# A helical minibinder against a Streptomyces acetyltransferase

The starting design was a 94-residue minibinder that rested its third and fourth helices against the strands and loops of a GNAT family acetyltransferase from Streptomyces.

Target sequence: MPQSTESAVTDVYALTRKTDDEANETWLLLHDKDLLIAFVDIIDCGHELWITDIAVSPGYRGRGLASRLLKAVIHENSSADIALACCAITMDLQEWPKDTGGLPTEALAAWYARHGFRPDPNEDAADRMTRVP

Starting binder sequence: MTIEELIARLREVAEKLGEFMSPEDREELLRETEEFIEEVERGRATVRMAARVLAGSKRKFQDNDVGGPEAFELLQEFKKLLFRLVKAVYEARQ

Folding the sequences together gives this model.
């Protein structure tokens, strides 16, 4: 049974999916009507799923949208290792106001930790984080 | 596409990306790309290596105030090529 809390809190924004099978890439996208307001970019690397980018439009931050996207990735890939580089650099989208920054690295790491990601003990803790099912 | 074809395209995209950057950042981008290619050719390229090259490229975009659809599309292609090469190396070892 899907979690009703996620649906009730952010259901006003449409969640859609785009795939590029050649790149083994999936985008989960949130729209406010026709406006893209948040996304997560995922590449399946065989032994693990890699989150290459997760971003929320500056005007839509603070509404739980990044958490909704991350939870969706985790739920839809519940048996997969998921990894990322904890890096606060996000590309500007052509459609968005210029992104002058995001969460500092420490706050971003704390946010991922709340979702079960842990630093790799054999790697730089500020760089690679993983979640094991 | 073959690993050789992916490498050739990665080099081409890196050269084009470097045109948006300072000479110092362009030199660093091309060096980092060639170091990654060496690991691909040795069958040793990893997700971590690809991710570090991508993060460095994003930092150079930020440092050089790079914008516009051409640069954005090139960076997206660069990202896809990096990770396709890692996957191709991984699959070749299986």
């Amino acid at each position: 049974m899907p979690q009703s809390t996620e649906s009730a809190v952010t259901d006003v924004y449409a969640l859609t999916r785009k795939t590029d099978d050649e790149a083994n890439e999936t985008w989960l996208l949130l729209h406010d009507k026709d406006l893209l307001i948040a996304f997560v970019d995922i590449i399946d690397c065989g032994h693990e799923l890699w989150i290459t980018d997760i971003a929320v439009s500056p005007g839509y931050r603070g509404r739980g949208l990044a958490s909704r996207l991350l939870k969706a990735v985790i739920h839809e890939n519940s048996s997969a290792d998921i990894a990322l580089a904890c890096c606060a650099i996000t590309m500007d989208l052509q459609e968005w106001p210029k992104d002058t920054g995001g969460l500092p690295t420490e706050a971003l790491a704390a946010w991922y930790a709340r979702h079960g990601f842990r630093p790799d003990p054999n790697e730089d803790a500020a760089d690679r984080m993983t979640r094991v099912p | 596409m073959t690993i050789e074809e992916l490498i050739a395209r990665l080099r081409e995209v890196a050269e084009k990306l470097g045109e948006f950057m300072s000479p110092e950042d362009r030199e660093e981008l091309l060096r980092e790309t060639e170091e990654f290619i060496e690991e691909v050719e040795r069958g040793r390229a990893t997700v971590r290596m690809a991710a570090r090259v991508l993060a460095g490229s994003k930092r150079k975009f930020q440092d050089n105030d790079v914008g516009g659809p051409e640069a954005f599309e090139l960076l997206q292609e660069f990202k896809k090529l990096l990770f396709r090469l890692v996957k191709a190396v991984y699959e070749a070892r299986q």

Binder residues V47, A51 and F83 gathered around the target's W50, while F72, L75 and Q76 met the target loop carrying M91. The binder's K58, K79 and K80 formed salt bridges with acidic residues on the target's strands.

However plausible, all structures and binding effects described here were computed, not measured. Each mutant was made from the best design so far, called the incumbent, and compared with it.

## Around the target's I89 and M91 loop

With R48K and K58W, predicted binding dropped. The binder's R48 had only grazed the target, but K58 had paired with target D53 and lain against I89 and M91. Tryptophan cannot form that salt bridge, a likely cost, although the mutant could not be placed reliably and neither mutation was tested alone.

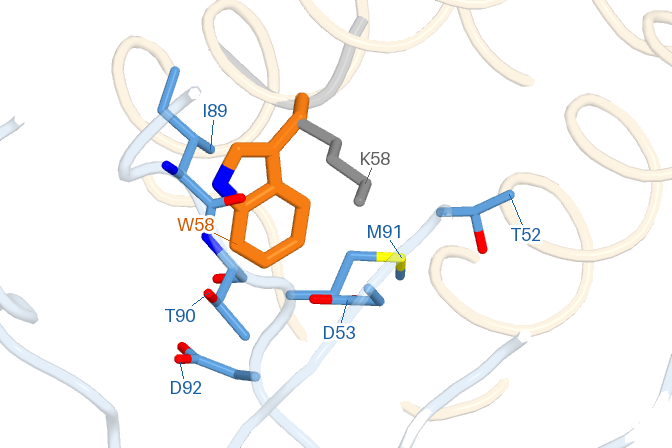
K58W laid onto the earlier design's pose near target D53, I89 and M91, with the old side chain gray, the new one orange and target residues blue. These views use one predicted model apiece and draw its polar contacts as dashes; the text follows the consensus of the predictions, so the two can differ.

Relative to the incumbent, F72D weakened the modelled association. The phenylalanine on helix 4 had rested on target M91 and L93. No trustworthy pose emerged, but a short, charged aspartate would presumably cover those greasy side chains poorly.

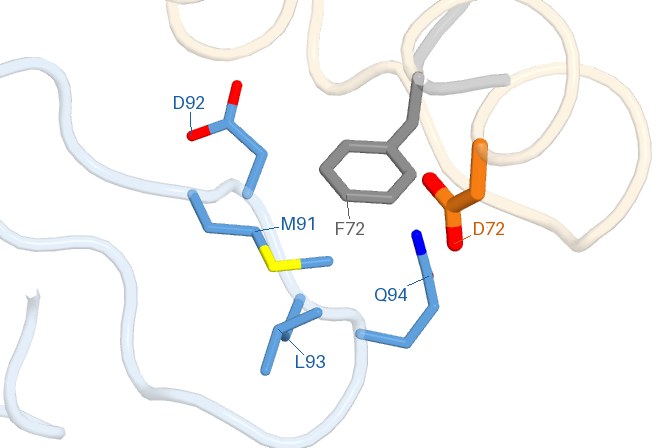
F72D beside target M91 and L93.

In the model, R48K with Q76I made the binder less sticky. R48 had brushed target E123 and D127, and Q76 had leaned on target M91. Lysine kept the charge, whereas isoleucine changed both shape and polarity, but without a dependable pose the cause remained open.

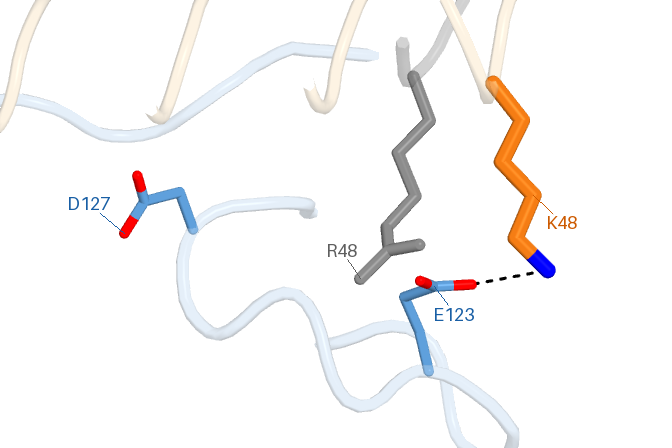
R48K near target E123 and D127.

Computed binding fell with A55E and K58E, both on helix 3. A55 had lightly touched target I89, and K58 had supplied a positive partner for target D53. The new arrangement was uncertain, though added negative charge could well be repelled by this acidic surface.

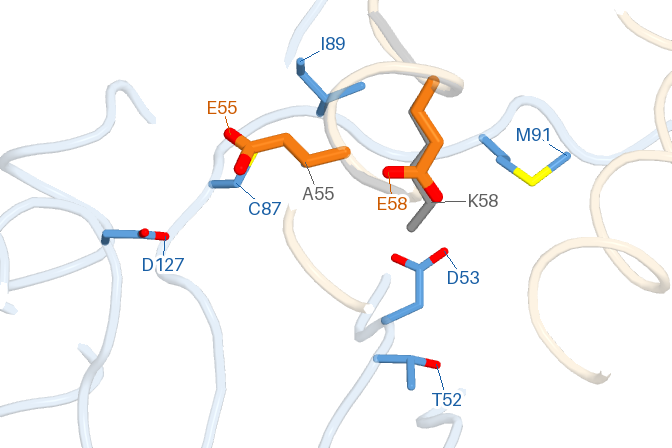
A55E and K58E laid onto the earlier design's pose, near target D53, C87 and I89.

Q76V alone loosened the predicted association and left no convincing pose. Valine, like isoleucine, branches close to the backbone, which suits a helix less well and may have prevented the fit that flexible glutamine found against target M91.

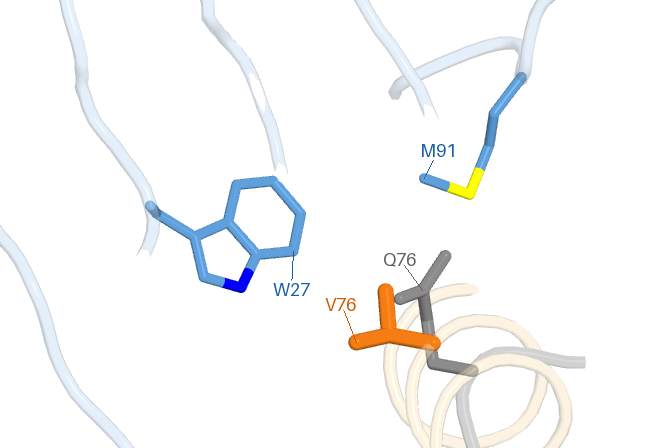
Q76V beside target W27 and M91.

Q62G left the binder less sticky in the calculation. This helix 3 glutamine had barely reached target I89, and the mutant's placement was unresolved, so contacts explained little. Glycine may have made the helix less stable here.

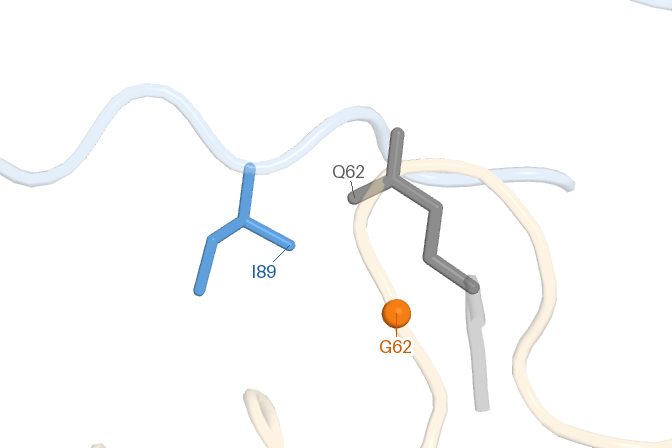
Q62G next to target I89.

## The target's strands and their bordering loops

Given F83W, predicted binding declined. F83 on helix 4 had nestled among target I43, W50 and T52. The larger tryptophan ring perhaps did not fit that space, although there was no reliable pose to confirm crowding.

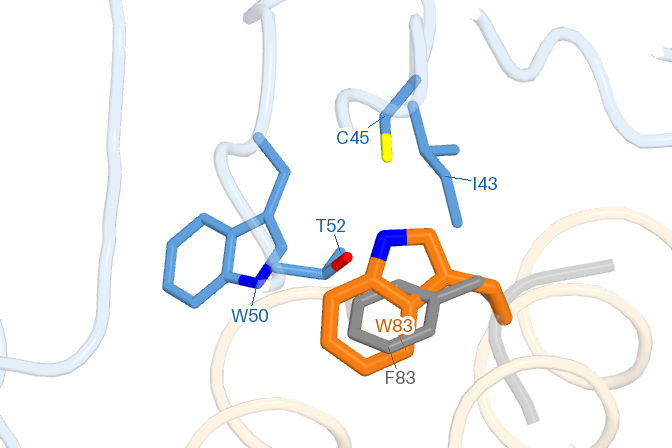
F83W among target I43, C45, W50 and T52.

Compared with the incumbent, R52E hardly altered the computed association and was not kept. R52 on helix 3 had no lasting target contact, and glutamate only skimmed target D124. Even a charge reversal can matter little at the edge of an interface.

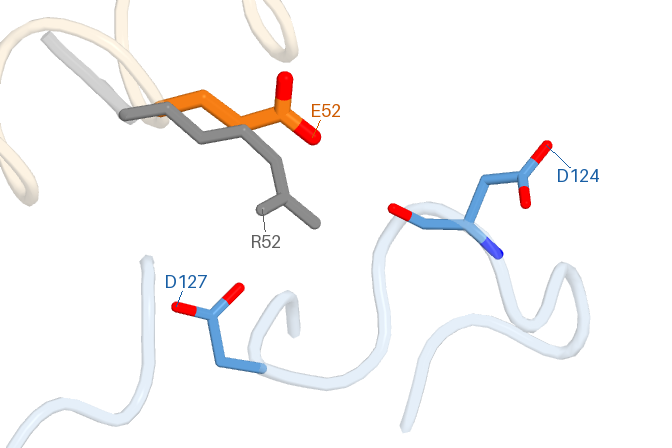
R52E near target D124 and D127.

R84N with Y90L, both on helix 4, made the modelled binder neither noticeably more nor less sticky. Position 84 traded a salt bridge with target E22 for hydrogen bonds to N24 and the backbone of A23. Y90 had lain on target G46 and H47, whereas leucine scarcely touched C45 and H47.

Elsewhere, binder R48 settled against the like-charged target R128 and binder R52 against A125, while K58 lost its contact with M91 and K79 its bridge to E25. Gains and losses may have cancelled, and the starting design remained the incumbent.

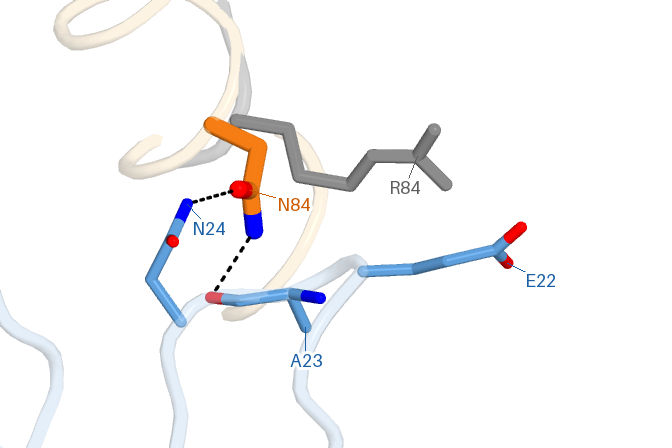
R84N beside target E22, A23 and N24.

## The binder's lysines and the target's acidic residues

With K58I and R59I, binding was predicted to drop. Both original side chains had touched target I89, and K58 had also reached M91 and D53. Isoleucine might seem a natural partner for a hydrophobic loop, but it is shorter and cannot pair with aspartate. Its own contacts could not be established.

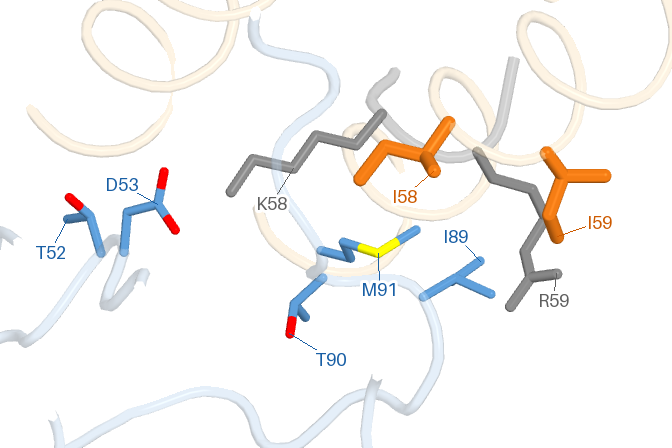
K58I and R59I near target D53, I89 and M91.

Against the incumbent, D65Y with K79Y weakened the computed association and gave no settled pose. D65, in a binder loop, had formed a salt bridge with target K98, while K79 on helix 4 had bridged target E25 and D41. Neutral tyrosines could preserve neither charge pairing, so either mutation might have been responsible.

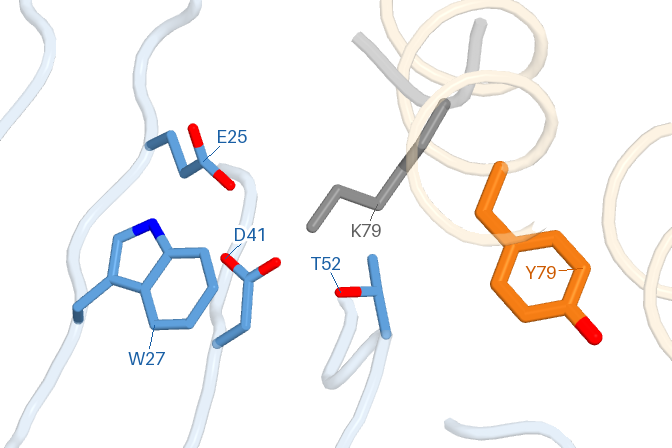
K79Y among target E25, W27, D41 and T52.

K79F by itself rendered the binder less sticky in the prediction. Although the ring's placement was unknown, this mutant isolated position 79 and suggested that target E25 and D41 favored a positive partner over an aromatic one.

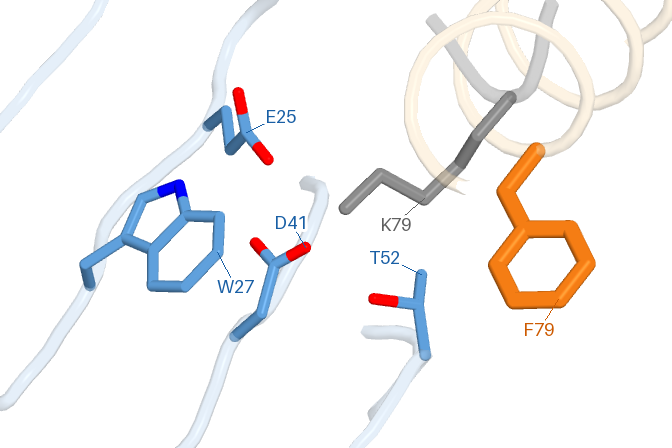
K79F among target E25, W27, D41 and T52.

Modelled binding decreased with K58S and Q62M, and no clear pose was found. Q62 had made only glancing contact with target I89, but serine lacked both the charge and the reach of K58. Every mutant that replaced K58 fared worse, which implicated that lysine, though each also carried another mutation.

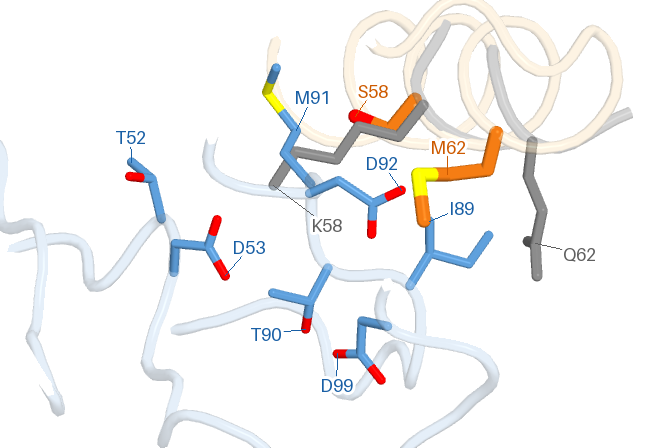
K58S and Q62M laid onto the earlier design's pose, near target D53, I89 and M91.

## Helix 3 and the surface around target W50 and I89

Relative to the incumbent, R48Y with R52G strengthened the predicted association. Where arginine had barely met the target, Y48 lay against W50, N122, D124 and R128 and hydrogen-bonded to the target's E48 and R128. Position 52 still made no stable contact, and binder Y90 lost touch with target G46.

Tyrosine offers a broad ring and a polar tip, which plausibly suited this mixed surface, but a contribution from glycine could not be excluded. Both mutations were carried forward.

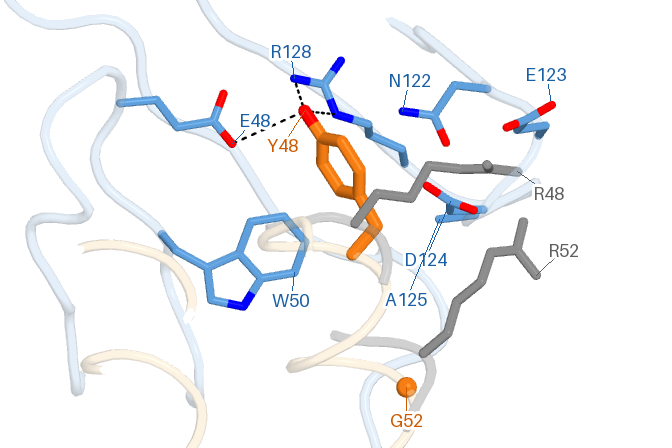
R48Y and R52G with target E48, W50, N122, D124 and R128.

A55N made the binder far stickier in the model and joined the incumbent. Alanine had only brushed target I89, whereas asparagine pressed against it and hydrogen-bonded to its backbone. A compact amide apparently had the length and chemistry to engage this loop. Meanwhile, binder Y90 regained target G46, and Y48 let go of D124.

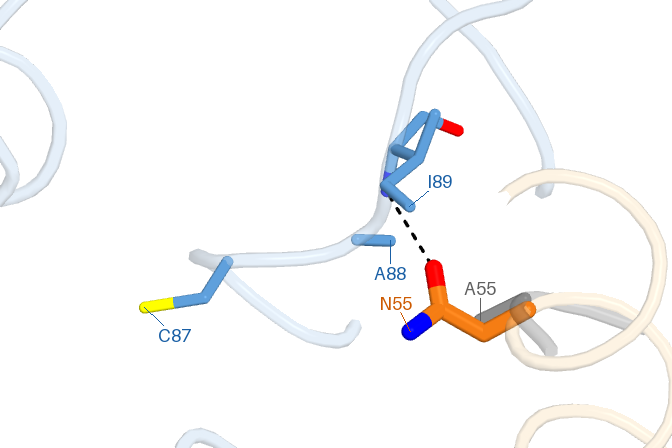
A55N beside target C87, A88 and I89.

Given M49H and N55R, computed binding dropped steeply, and the incumbent stood. Histidine lost the faint contact that M49 had made with target D124. R55 lay against target C87 and I89, but the hydrogen bonds from binder positions 55 and 58 to the I89 backbone disappeared. The long arginine may have disturbed the local fit, although its effect was not separated from that of M49H.

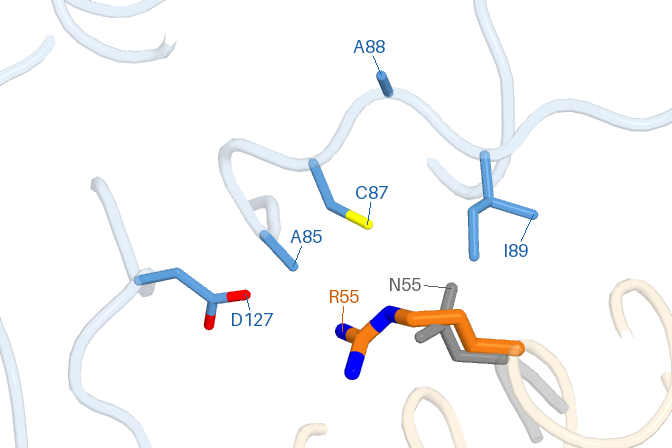
N55R near target A85, C87, I89 and D127.

Compared with the incumbent, V47P with L54Y greatly strengthened the predicted association, and both were kept. Proline retained valine's contacts with target C45 and W50 and added H47. L54 had made no steady contact, whereas tyrosine reached target T52 and D53 and hydrogen-bonded to D53.

Binder Y48 also shifted, exchanging its hydrogen bonds to target E48 and R128 for one to D127 and settling against A85 and D127. N55 lost its hydrogen bond to the I89 backbone. Broader coverage of the target probably outweighed these losses, but neither mutation could be credited alone.

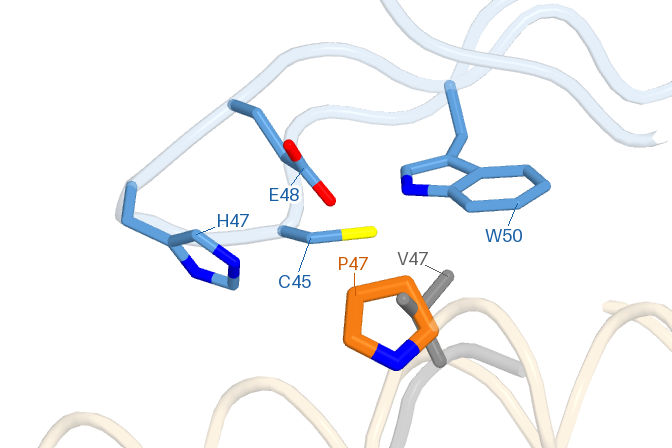
V47P beside target C45, H47, E48 and W50.

## The whole interface

The best design overall carried V47P, R48Y, R52G, L54Y and A55N, and its predicted binding was far better than that of the start.

Final binder sequence: MTIEELIARLREVAEKLGEFMSPEDREELLRETEEFIEEVERGRATPYMAAGVYNGSKRKFQDNDVGGPEAFELLQEFKKLLFRLVKAVYEARQ

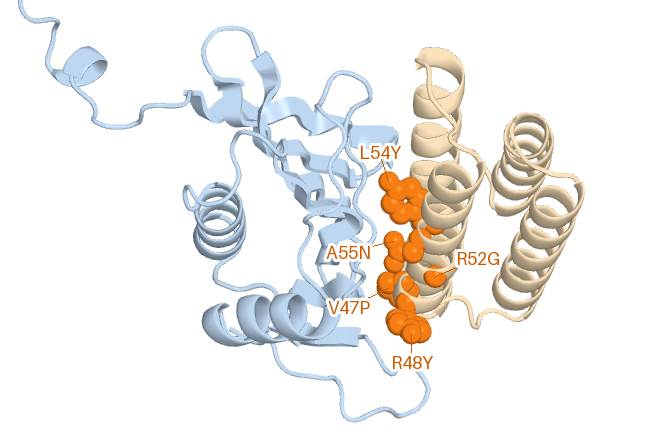
The final complex, with the target pale blue, the binder pale orange and side chains that differ from the start as orange spheres.

On helix 3, the predictions favored tyrosines at binder positions 48 and 54, in the company of P47 and G52. Y48 combined packing against target W50 with a hydrogen bond to D127, and Y54 did likewise at T52 and D53. Position 55 did best with a modest polar side chain, asparagine, which ended up against target C87.

They also favored keeping phenylalanines at binder positions 72 and 83 on the hydrophobic patches around target M91 and W50, lysines at 58 and 79 opposite target D53, E25 and D41, and glutamines at 62 and 76. Positions 52, 84 and 90 appeared more tolerant. The predictions argued against removing the charge of those lysines, or introducing aspartate at 72, a larger ring at 83, valine or isoleucine at 76, glycine at 62 and, less certainly, a long charged side chain at 55.